User: The target is a DUF1830 domain-containing protein from an unclassified Synechococcus.

Target sequence: MIECLYSNNSDKMVILKCIGERHFYREKVVMAHELFWFEAPSNSRLEIWKMSSQGQMLEVRADVSDYALNAETTSVKVA

Starting minibinder: GDLRVSVRLRGVLITLTIPRRKIDPLEPQTGLNQYQQFAVLNDRDEVLLRLYFVRVARDTLALLVKTPAGERYQVDFPADANEVFLDQ

In silico complex, binder last:
């Protein structure tokens, strides 16, 4: 399982679908300008669907690893 | 400091200061992650929280907080704010 972050930078909602091995499936409505923070198997596929007048339209197909949280960490101490 | 961050979870308050220079260069996401991650440590170098900053729009940032127990919290705040408070 890896940590993933999807950011809907548009002014319209999207439907996020995550499809993995062994029938792993997750679906989430991500509102306009909303973040969705989730875990998924590292080999999963990610699909972003937008609504149109003709129904759901696939906009993006990607690997979930393209959305993984993996940047360098800065440490901050508190007293 | 540039941004004062306060996180209160079940009555426990943690306050810290984050340099603006780490956050201001972030660009709104287009599907690939651009974020800044901070590990908040106590005096024994134990992780108290992990913080993630993401720009979701030109004028809006998000603070994401993860506890050692794996709890996840989020608050959006204006990009030009001097402080952000997450109270759960």
């Amino acid at each position: 399982m890896i940590e993933c972050l999807y950011s809907n930078n548009s002014d319209k909602m999207v439907i996020l679908k995550c499809i993995g091995e062994r029938h792993f499936y997750r679906e989430k409505v991500v509102m306009a300008h909303e973040l969705f923070w989730f875990e998924a198997p590292s080999n999963s596929r990610l699909e972003i669907w937008k609504m149109s007048s003709q129904g759901q339209m696939l906009e993006v197909r990607a690997d979930v690893s393209d959305y993984a949280l993996n940047a360098e960490t800065t440490s901050v101490k508190v007293a | 400091g540039d941004l004062r961050v306060s996180v209160r979870l079940r009555g426990v308050l943690i306050t810290l200061t984050i340099p603006r220079r780490k956050i201001d260069p972030l660009e709104p996401q287009t599907g690939l992650n651009q974020y800044q991650q901070f590990a908040v440590l106590n005096d024994r170098d134990e992780v108290l929280l992990r913080l993630y900053f993401v720009r979701v729009a030109r004028d809006t940032l998000a603070l994401l907080v993860k506890t050692p127990a794996g709890e996840r919290y989020q608050v959006d705040f204006p990009a030009d704010a001097n402080e952000v408070f997450l109270d759960q």

Model: Every structure and binding outcome here is predicted by computer, not measured.

User: The first mutant is Asn33Phe + Gln37Ser. Binder Asn33, in a loop, only grazes the target, while Gln37, on strand 3, hydrogen-bonds to target Ala71, Thr73 and Thr74. How does it fare?

Model: It scores level with the starting design, which remains the reference. Phe33 rests against target Ser7, and Ser37 keeps the bonds to Thr73 and Thr74 but not Ala71. The shorter side chain seems to preserve enough of the polar contacts.

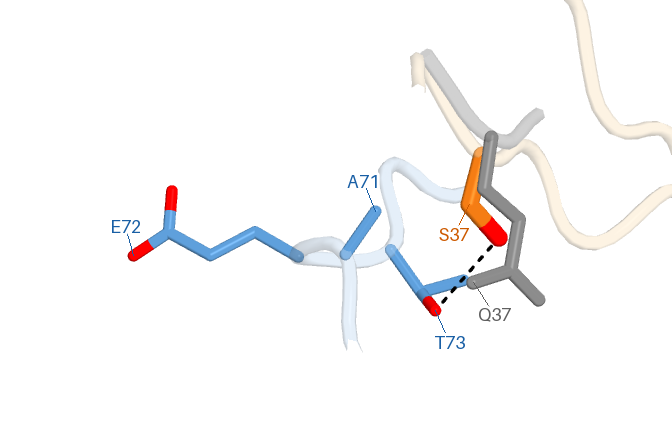
Gln37Ser, with the old side chain gray, the new one orange, and target Ala71, Glu72 and Thr73 blue. Throughout, dashed lines are the polar contacts of just the one model drawn; the description keeps to bonds found in a majority of the models.

User: Binder Leu64, on strand 5, nestles against target Leu5, Leu35 and Trp37. What does Leu64Glu do?

Model: It comes out behind in the prediction. There is no reliable model of this complex, but a charged carboxylate is probably costly to bury against three hydrophobic side chains.

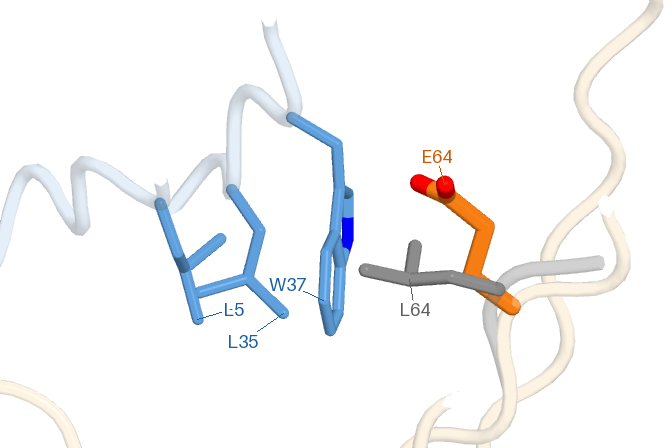
Leu64Glu with target Leu5, Leu35 and Trp37.

User: What about Leu41Tyr? This strand 3 leucine touches target Ser75 and Lys77, and its backbone pairs with Val76 and Val78.

Model: The calculation has no real preference. Tyrosine loses the Lys77 contact but retains Ser75 and the backbone pairing, which suggests that the main chain does most of the work here.

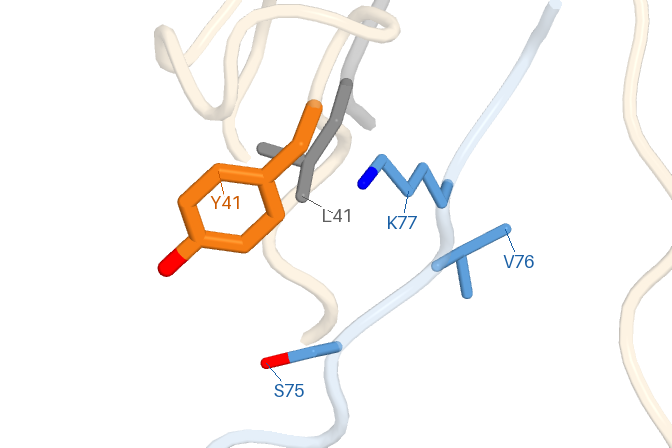
Leu41Tyr beside target Ser75, Val76 and Lys77.

User: On strand 4, binder Val54 leans on target Leu5. How does Val54Ile compare?

Model: It about ties with the reference. Isoleucine only brushes target Leu5 and Leu35, while binder Asn33 gains a hydrogen bond to the Leu5 backbone. Either branched hydrophobic residue appears acceptable.

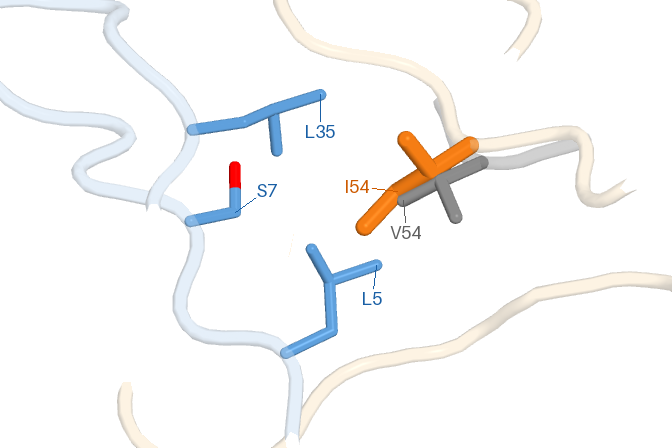
Val54Ile with target Leu5, Ser7 and Leu35.

User: Binder Val56 on strand 4 and Gln74 on strand 6 both contact target Leu35. What happens with Val56Thr + Gln74Glu?

Model: Predicted binding is essentially unchanged. Threonine, similar in shape to valine, stays against Leu35, whereas Glu74 hardly reaches it. The glutamine's contact therefore looks dispensable, at least in this pairing.

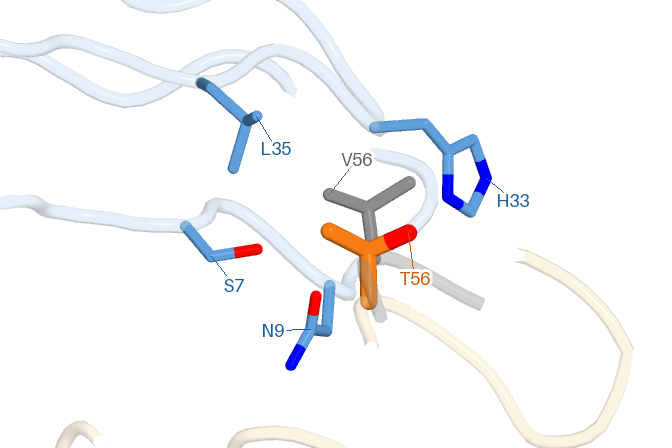
Val56Thr near target Ser7, Asn9, His33 and Leu35.

User: Binder Arg72, on strand 6, forms salt bridges with target Glu3 and Glu39 and lies against Trp37. And Arg72Glu?

Model: That mutant scores below the reference. Its placement is too uncertain to read contacts from, but reversing the charge would be expected to replace attraction to the two target glutamates with repulsion.

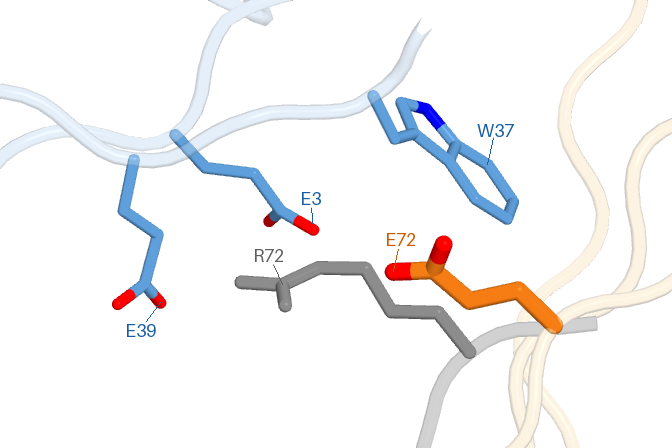
Arg72Glu with target Glu3, Trp37 and Glu39.

User: Tyr52Glu replaces a strand 4 residue that sits against target Trp37 and Leu69. What is the result?

Model: It underperforms in silico and yields no trustworthy bound structure. A negative charge plausibly suits neither those hydrophobic neighbors nor the nearby target Glu3.

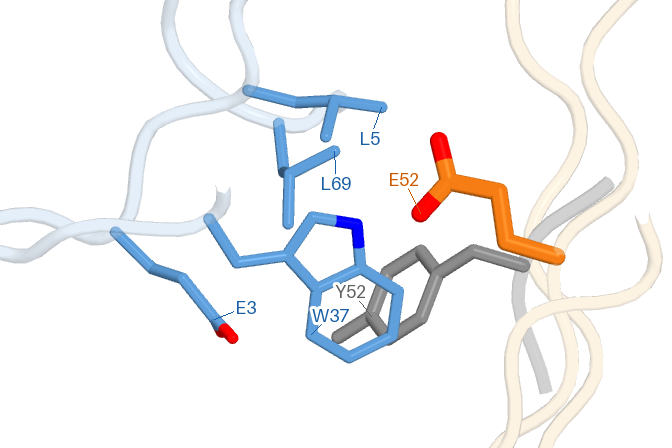
Tyr52Glu among target Glu3, Leu5, Trp37 and Leu69.

User: Binder Tyr35, in a loop, touches target Leu69 and Ala71 and hydrogen-bonds to the backbone of Asn70 and Ala71. How does Tyr35Arg do?

Model: It comes out about even. Arginine keeps the Leu69 contact and makes a backbone bond with target Glu72, as does binder Gln37. These new bonds may make up for those the tyrosine provides.

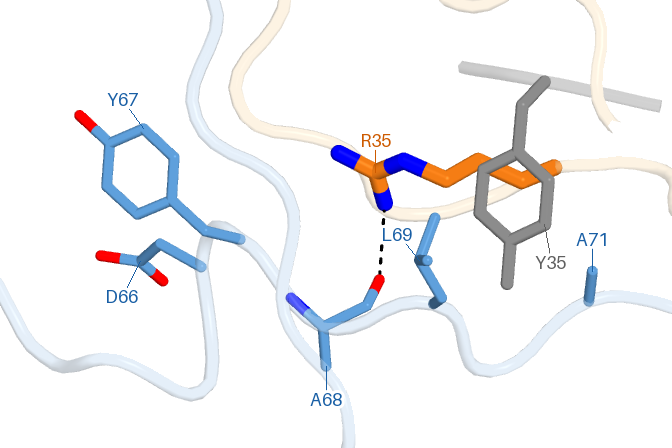
Tyr35Arg, with the old binder overlaid on the new pose, near target Tyr67, Leu69 and Ala71.

User: Binder Asn33 lies at the fringe of target Leu5, Asp66, Tyr67 and Ala68. What about Asn33Pro?

Model: It comes out ahead in the prediction and becomes the reference. Proline settles against target Tyr67. Farther away, binder Thr15 gains a backbone bond with target Ala79, and binder Ile18 meets target Val76. The ring may help both by offering a nonpolar surface and by restricting the loop's shape.

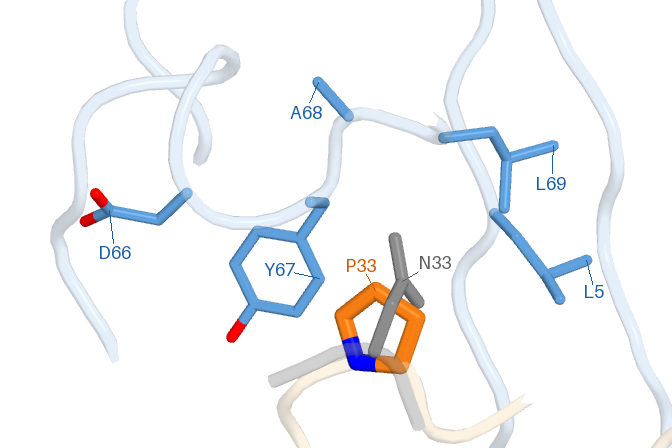
Asn33Pro with target Leu5, Asp66, Tyr67 and Ala68.

User: In the same loop, binder Gly31 has only a glancing contact with target Tyr67. Does Gly31Glu change anything?

Model: The prediction hardly moves. Glutamate engages Tyr67 just as little, so in this arrangement of the loop its side chain probably faces solvent.

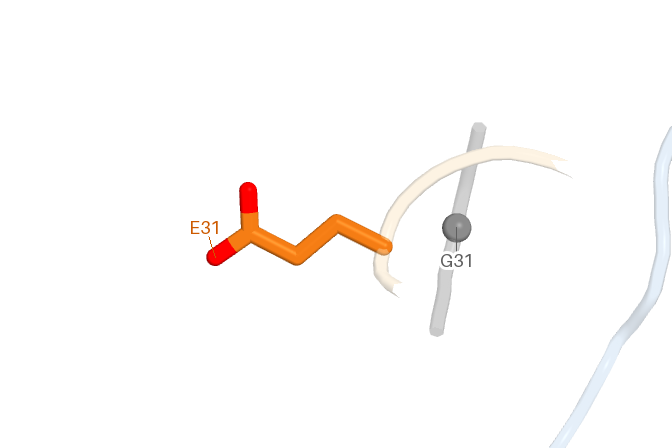
Gly31Glu, with no target residue close enough to be drawn.

User: What of Gln37Ser alone? In this reference, binder Gln37 touches and hydrogen-bonds to target Thr73 and pairs with the Thr74 backbone.

Model: It scores on a par with the reference. Serine gives up the packing against Thr73, keeps the hydrogen bonding and also reaches the backbone of target Glu72. A small polar residue again seems sufficient.

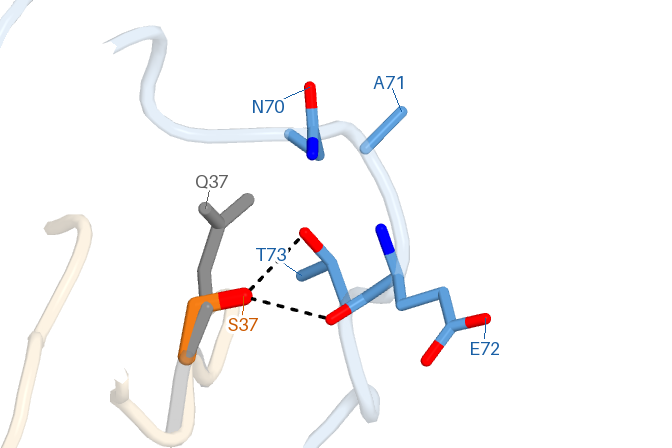
Gln37Ser alongside target Asn70, Ala71, Glu72 and Thr73.

User: Binder Pro33 now rests on target Tyr67. How does Pro33His compare?

Model: The calculation disfavors it, so proline stays. Histidine contacts target Leu5 and Ser7 instead, while binder Thr15, Ile18 and Leu32 lose their respective contacts with target Ala79, Val76 and Tyr67. Since the mutant containing Phe33 also brings no gain, proline's backbone constraint probably matters more than having a ring.

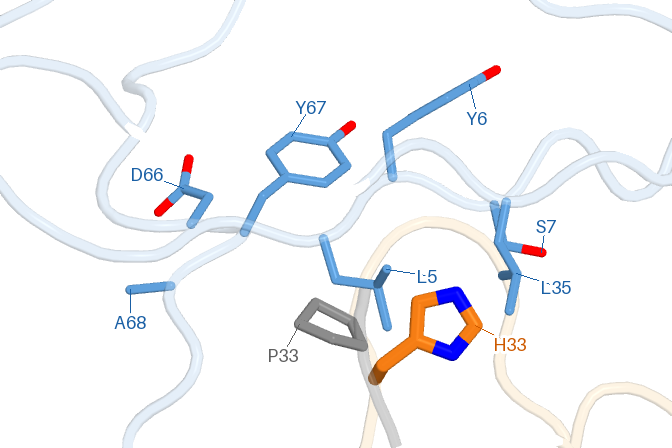
Pro33His with target Leu5, Ser7, Tyr67 and their neighbors.

User: Binder Leu16, on strand 2, presses against target Val76. What does Leu16Ala do?

Model: It outperforms the reference in silico by a wide margin and takes its place. Alanine only skims target Val76, Lys77 and Ala79, but the binder's loop contacts shift. Thr30 replaces Gln29 in bonding to target Asn9, Gly31 pairs with the backbone of target Ser7, and Pro33 moves from target Tyr67 to Leu5. Removing bulk may let the whole binder seat better, so a side chain that makes a contact can still be in the way.

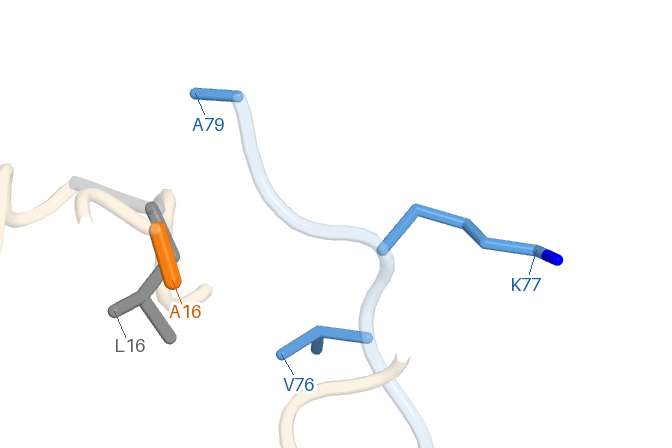
Leu16Ala beside target Val76, Lys77 and Ala79.

User: Binder Pro28, in the loop, just reaches target Asn9. And Pro28Leu?

Model: The two designs score about alike. Leucine makes fuller contact with Asn9, and binder Lys66 gains a salt bridge to target Glu39, yet neither addition shows up as a predicted benefit.

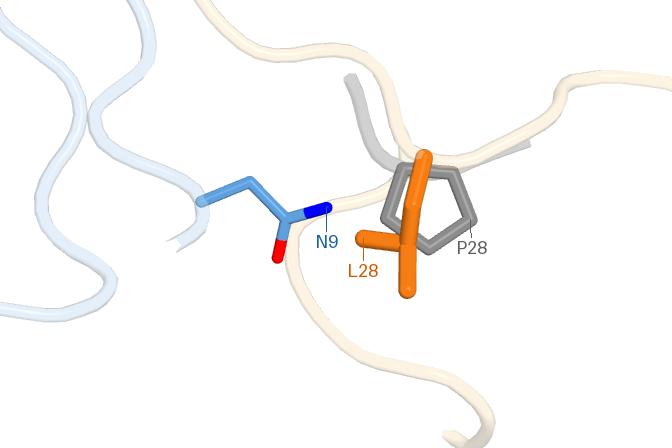
Pro28Leu next to target Asn9.

User: Binder Thr17, on strand 2, scarcely meets target Val76 and Ala79, while binder Leu32, in the loop, lies on target Tyr67. How does Thr17Asp + Leu32Pro fare?

Model: It scores above the reference, and both mutations are carried forward. Asp17 remains peripheral and Pro32 still lies on Tyr67, so the contacts do not explain the gain. A second proline might stiffen the loop, but neither mutation can be credited separately.

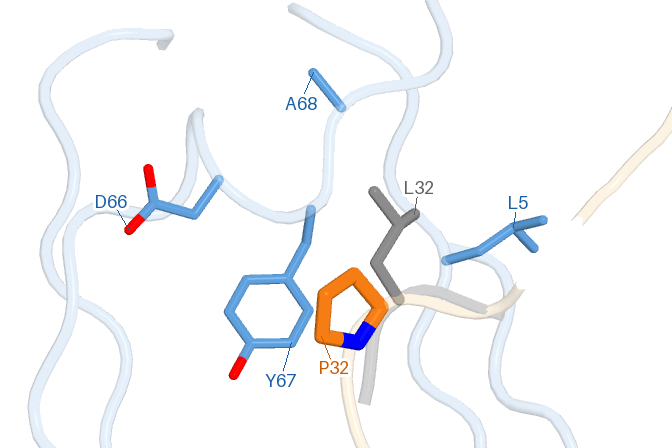
Leu32Pro with target Leu5, Asp66, Tyr67 and Ala68.

User: Binder Tyr52 still contacts target Trp37 and Leu69. What happens with Tyr52Thr?

Model: It is favored by the calculation and becomes the reference. Threonine only lightly touches target Leu5 and Leu69, while binder Arg50 gains a salt bridge with target Glu3. A small, neutral residue well suited to strands may leave room for that pairing. This suggests that Tyr52Glu suffers from its charge more than from losing the ring.

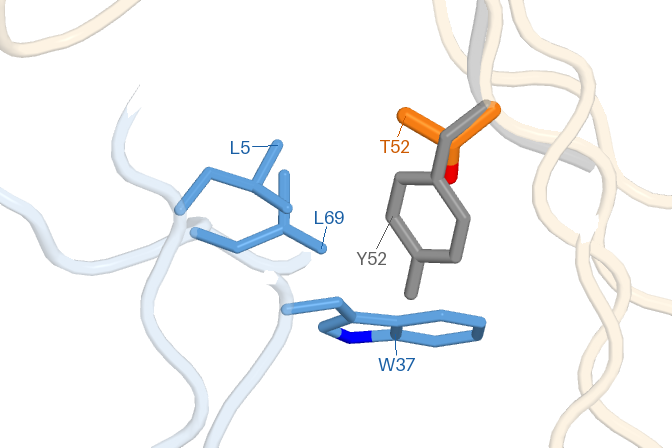
Tyr52Thr with target Leu5, Trp37 and Leu69.

User: Binder Gly31 now pairs with the backbone of target Ser7, and binder Ala62, on strand 5, grazes target Leu35. What about Gly31Tyr + Ala62Trp?

Model: It comes out far behind in the prediction. Trp62 covers Leu35, while Tyr31 trades the Ser7 bond for contact with target Tyr67. Binder Pro32 loses Tyr67, and binder Gln29 displaces Pro28 and Thr30 at target Asn9. The disturbed loop is a likely cause, although the tryptophan could contribute.

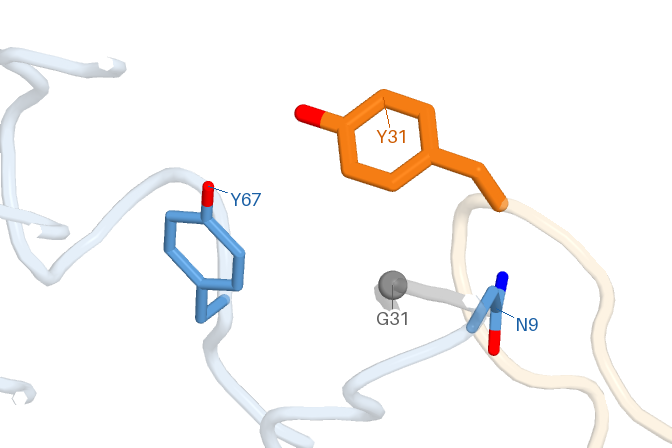
Gly31Tyr, with the old binder overlaid on the new pose, near target Asn9 and Tyr67.

User: Binder Asp17 makes only marginal contact with target Val76 and Ala79. How does Asp17Met do?

Model: It is a draw in silico, and aspartate stays. Methionine is equally peripheral. Tolerance of such different side chains hints that Pro32 matters more in the earlier pair, without proving it.

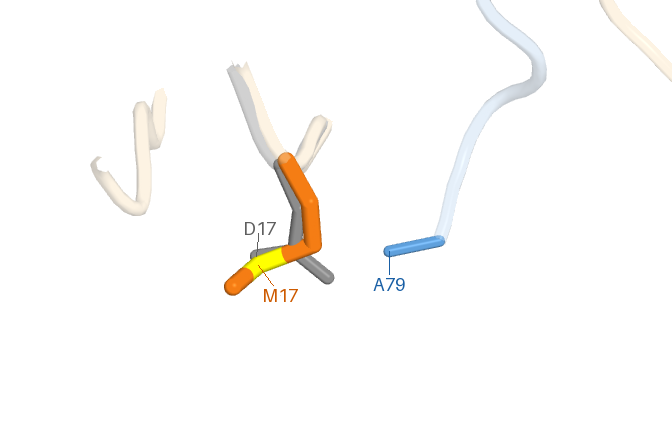
Asp17Met near target Ala79.

User: And Gly31Gln, at the glycine whose backbone bonds to target Ser7?

Model: It scores far below the reference. Glutamine touches target Tyr6 and Tyr67 and hydrogen-bonds to Ser7, but the backbone-to-backbone pairing is gone. Binder Pro32 again loses Tyr67, and the contacts around target Asn9 rearrange. Gly31Glu is neutral in a design lacking that pairing, so glycine's small size or backbone freedom seems to matter once the loop lies against Ser7.

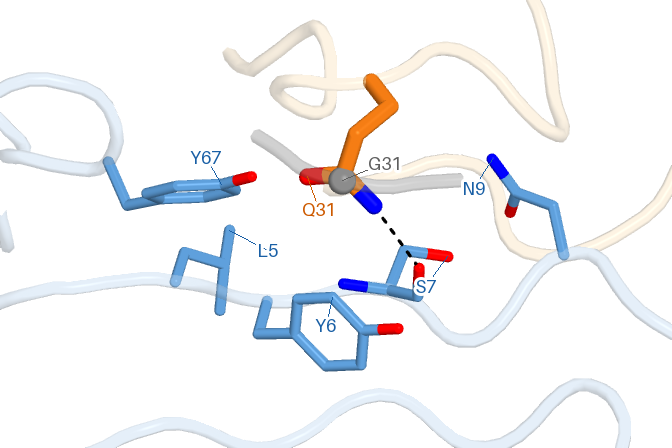
Gly31Gln with target Leu5, Tyr6, Ser7, Asn9 and Tyr67.

User: Which design ranks highest overall?

Model: The one carrying Leu16Ala + Thr17Asp + Leu32Pro + Asn33Pro + Tyr52Thr. It scores far above the start, and its interface is predicted with confidence.

Its sequence: GDLRVSVRLRGVLITADIPRRKIDPLEPQTGPPQYQQFAVLNDRDEVLLRLTFVRVARDTLALLVKTPAGERYQVDFPADANEVFLDQ

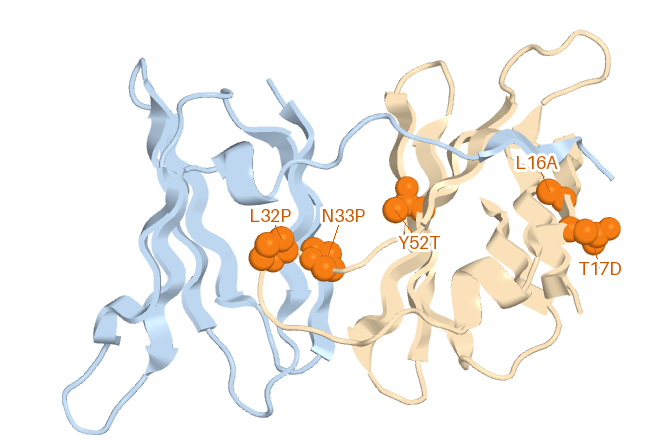
The whole final complex, with the target pale blue, the binder pale orange and side chains that differ from the start as orange spheres.

User: What does this target want from a binder?

Model: The predictions favor backbone pairing along the target's C-terminal stretch, with binder positions 37, 39 and 41 bonding to target Thr74, Val76 and Val78, and binder Thr15 to Ala79. Side chains have some freedom there: glutamine or serine at 37, leucine or tyrosine at 41.

They also favor hydrophobic binder Leu64 against target Leu5, Leu35 and Trp37, bordered by positive residues. Binder Arg50 and Lys66 pair with target Glu3, and binder Arg72 lies on Trp37. Small residues are preferred at two binder positions, alanine at 16 and threonine at 52, even though larger ones make more direct contact. The binder's loop does best with Gly31 bonded to target Ser7, followed by Pro32 on target Tyr67 and Pro33 on target Leu5 and Ser7.

The predictions argue against glutamate at binder positions 52, 64 and 72, histidine in place of Pro33, and a large side chain at 31 once the loop pairs with the target's backbone.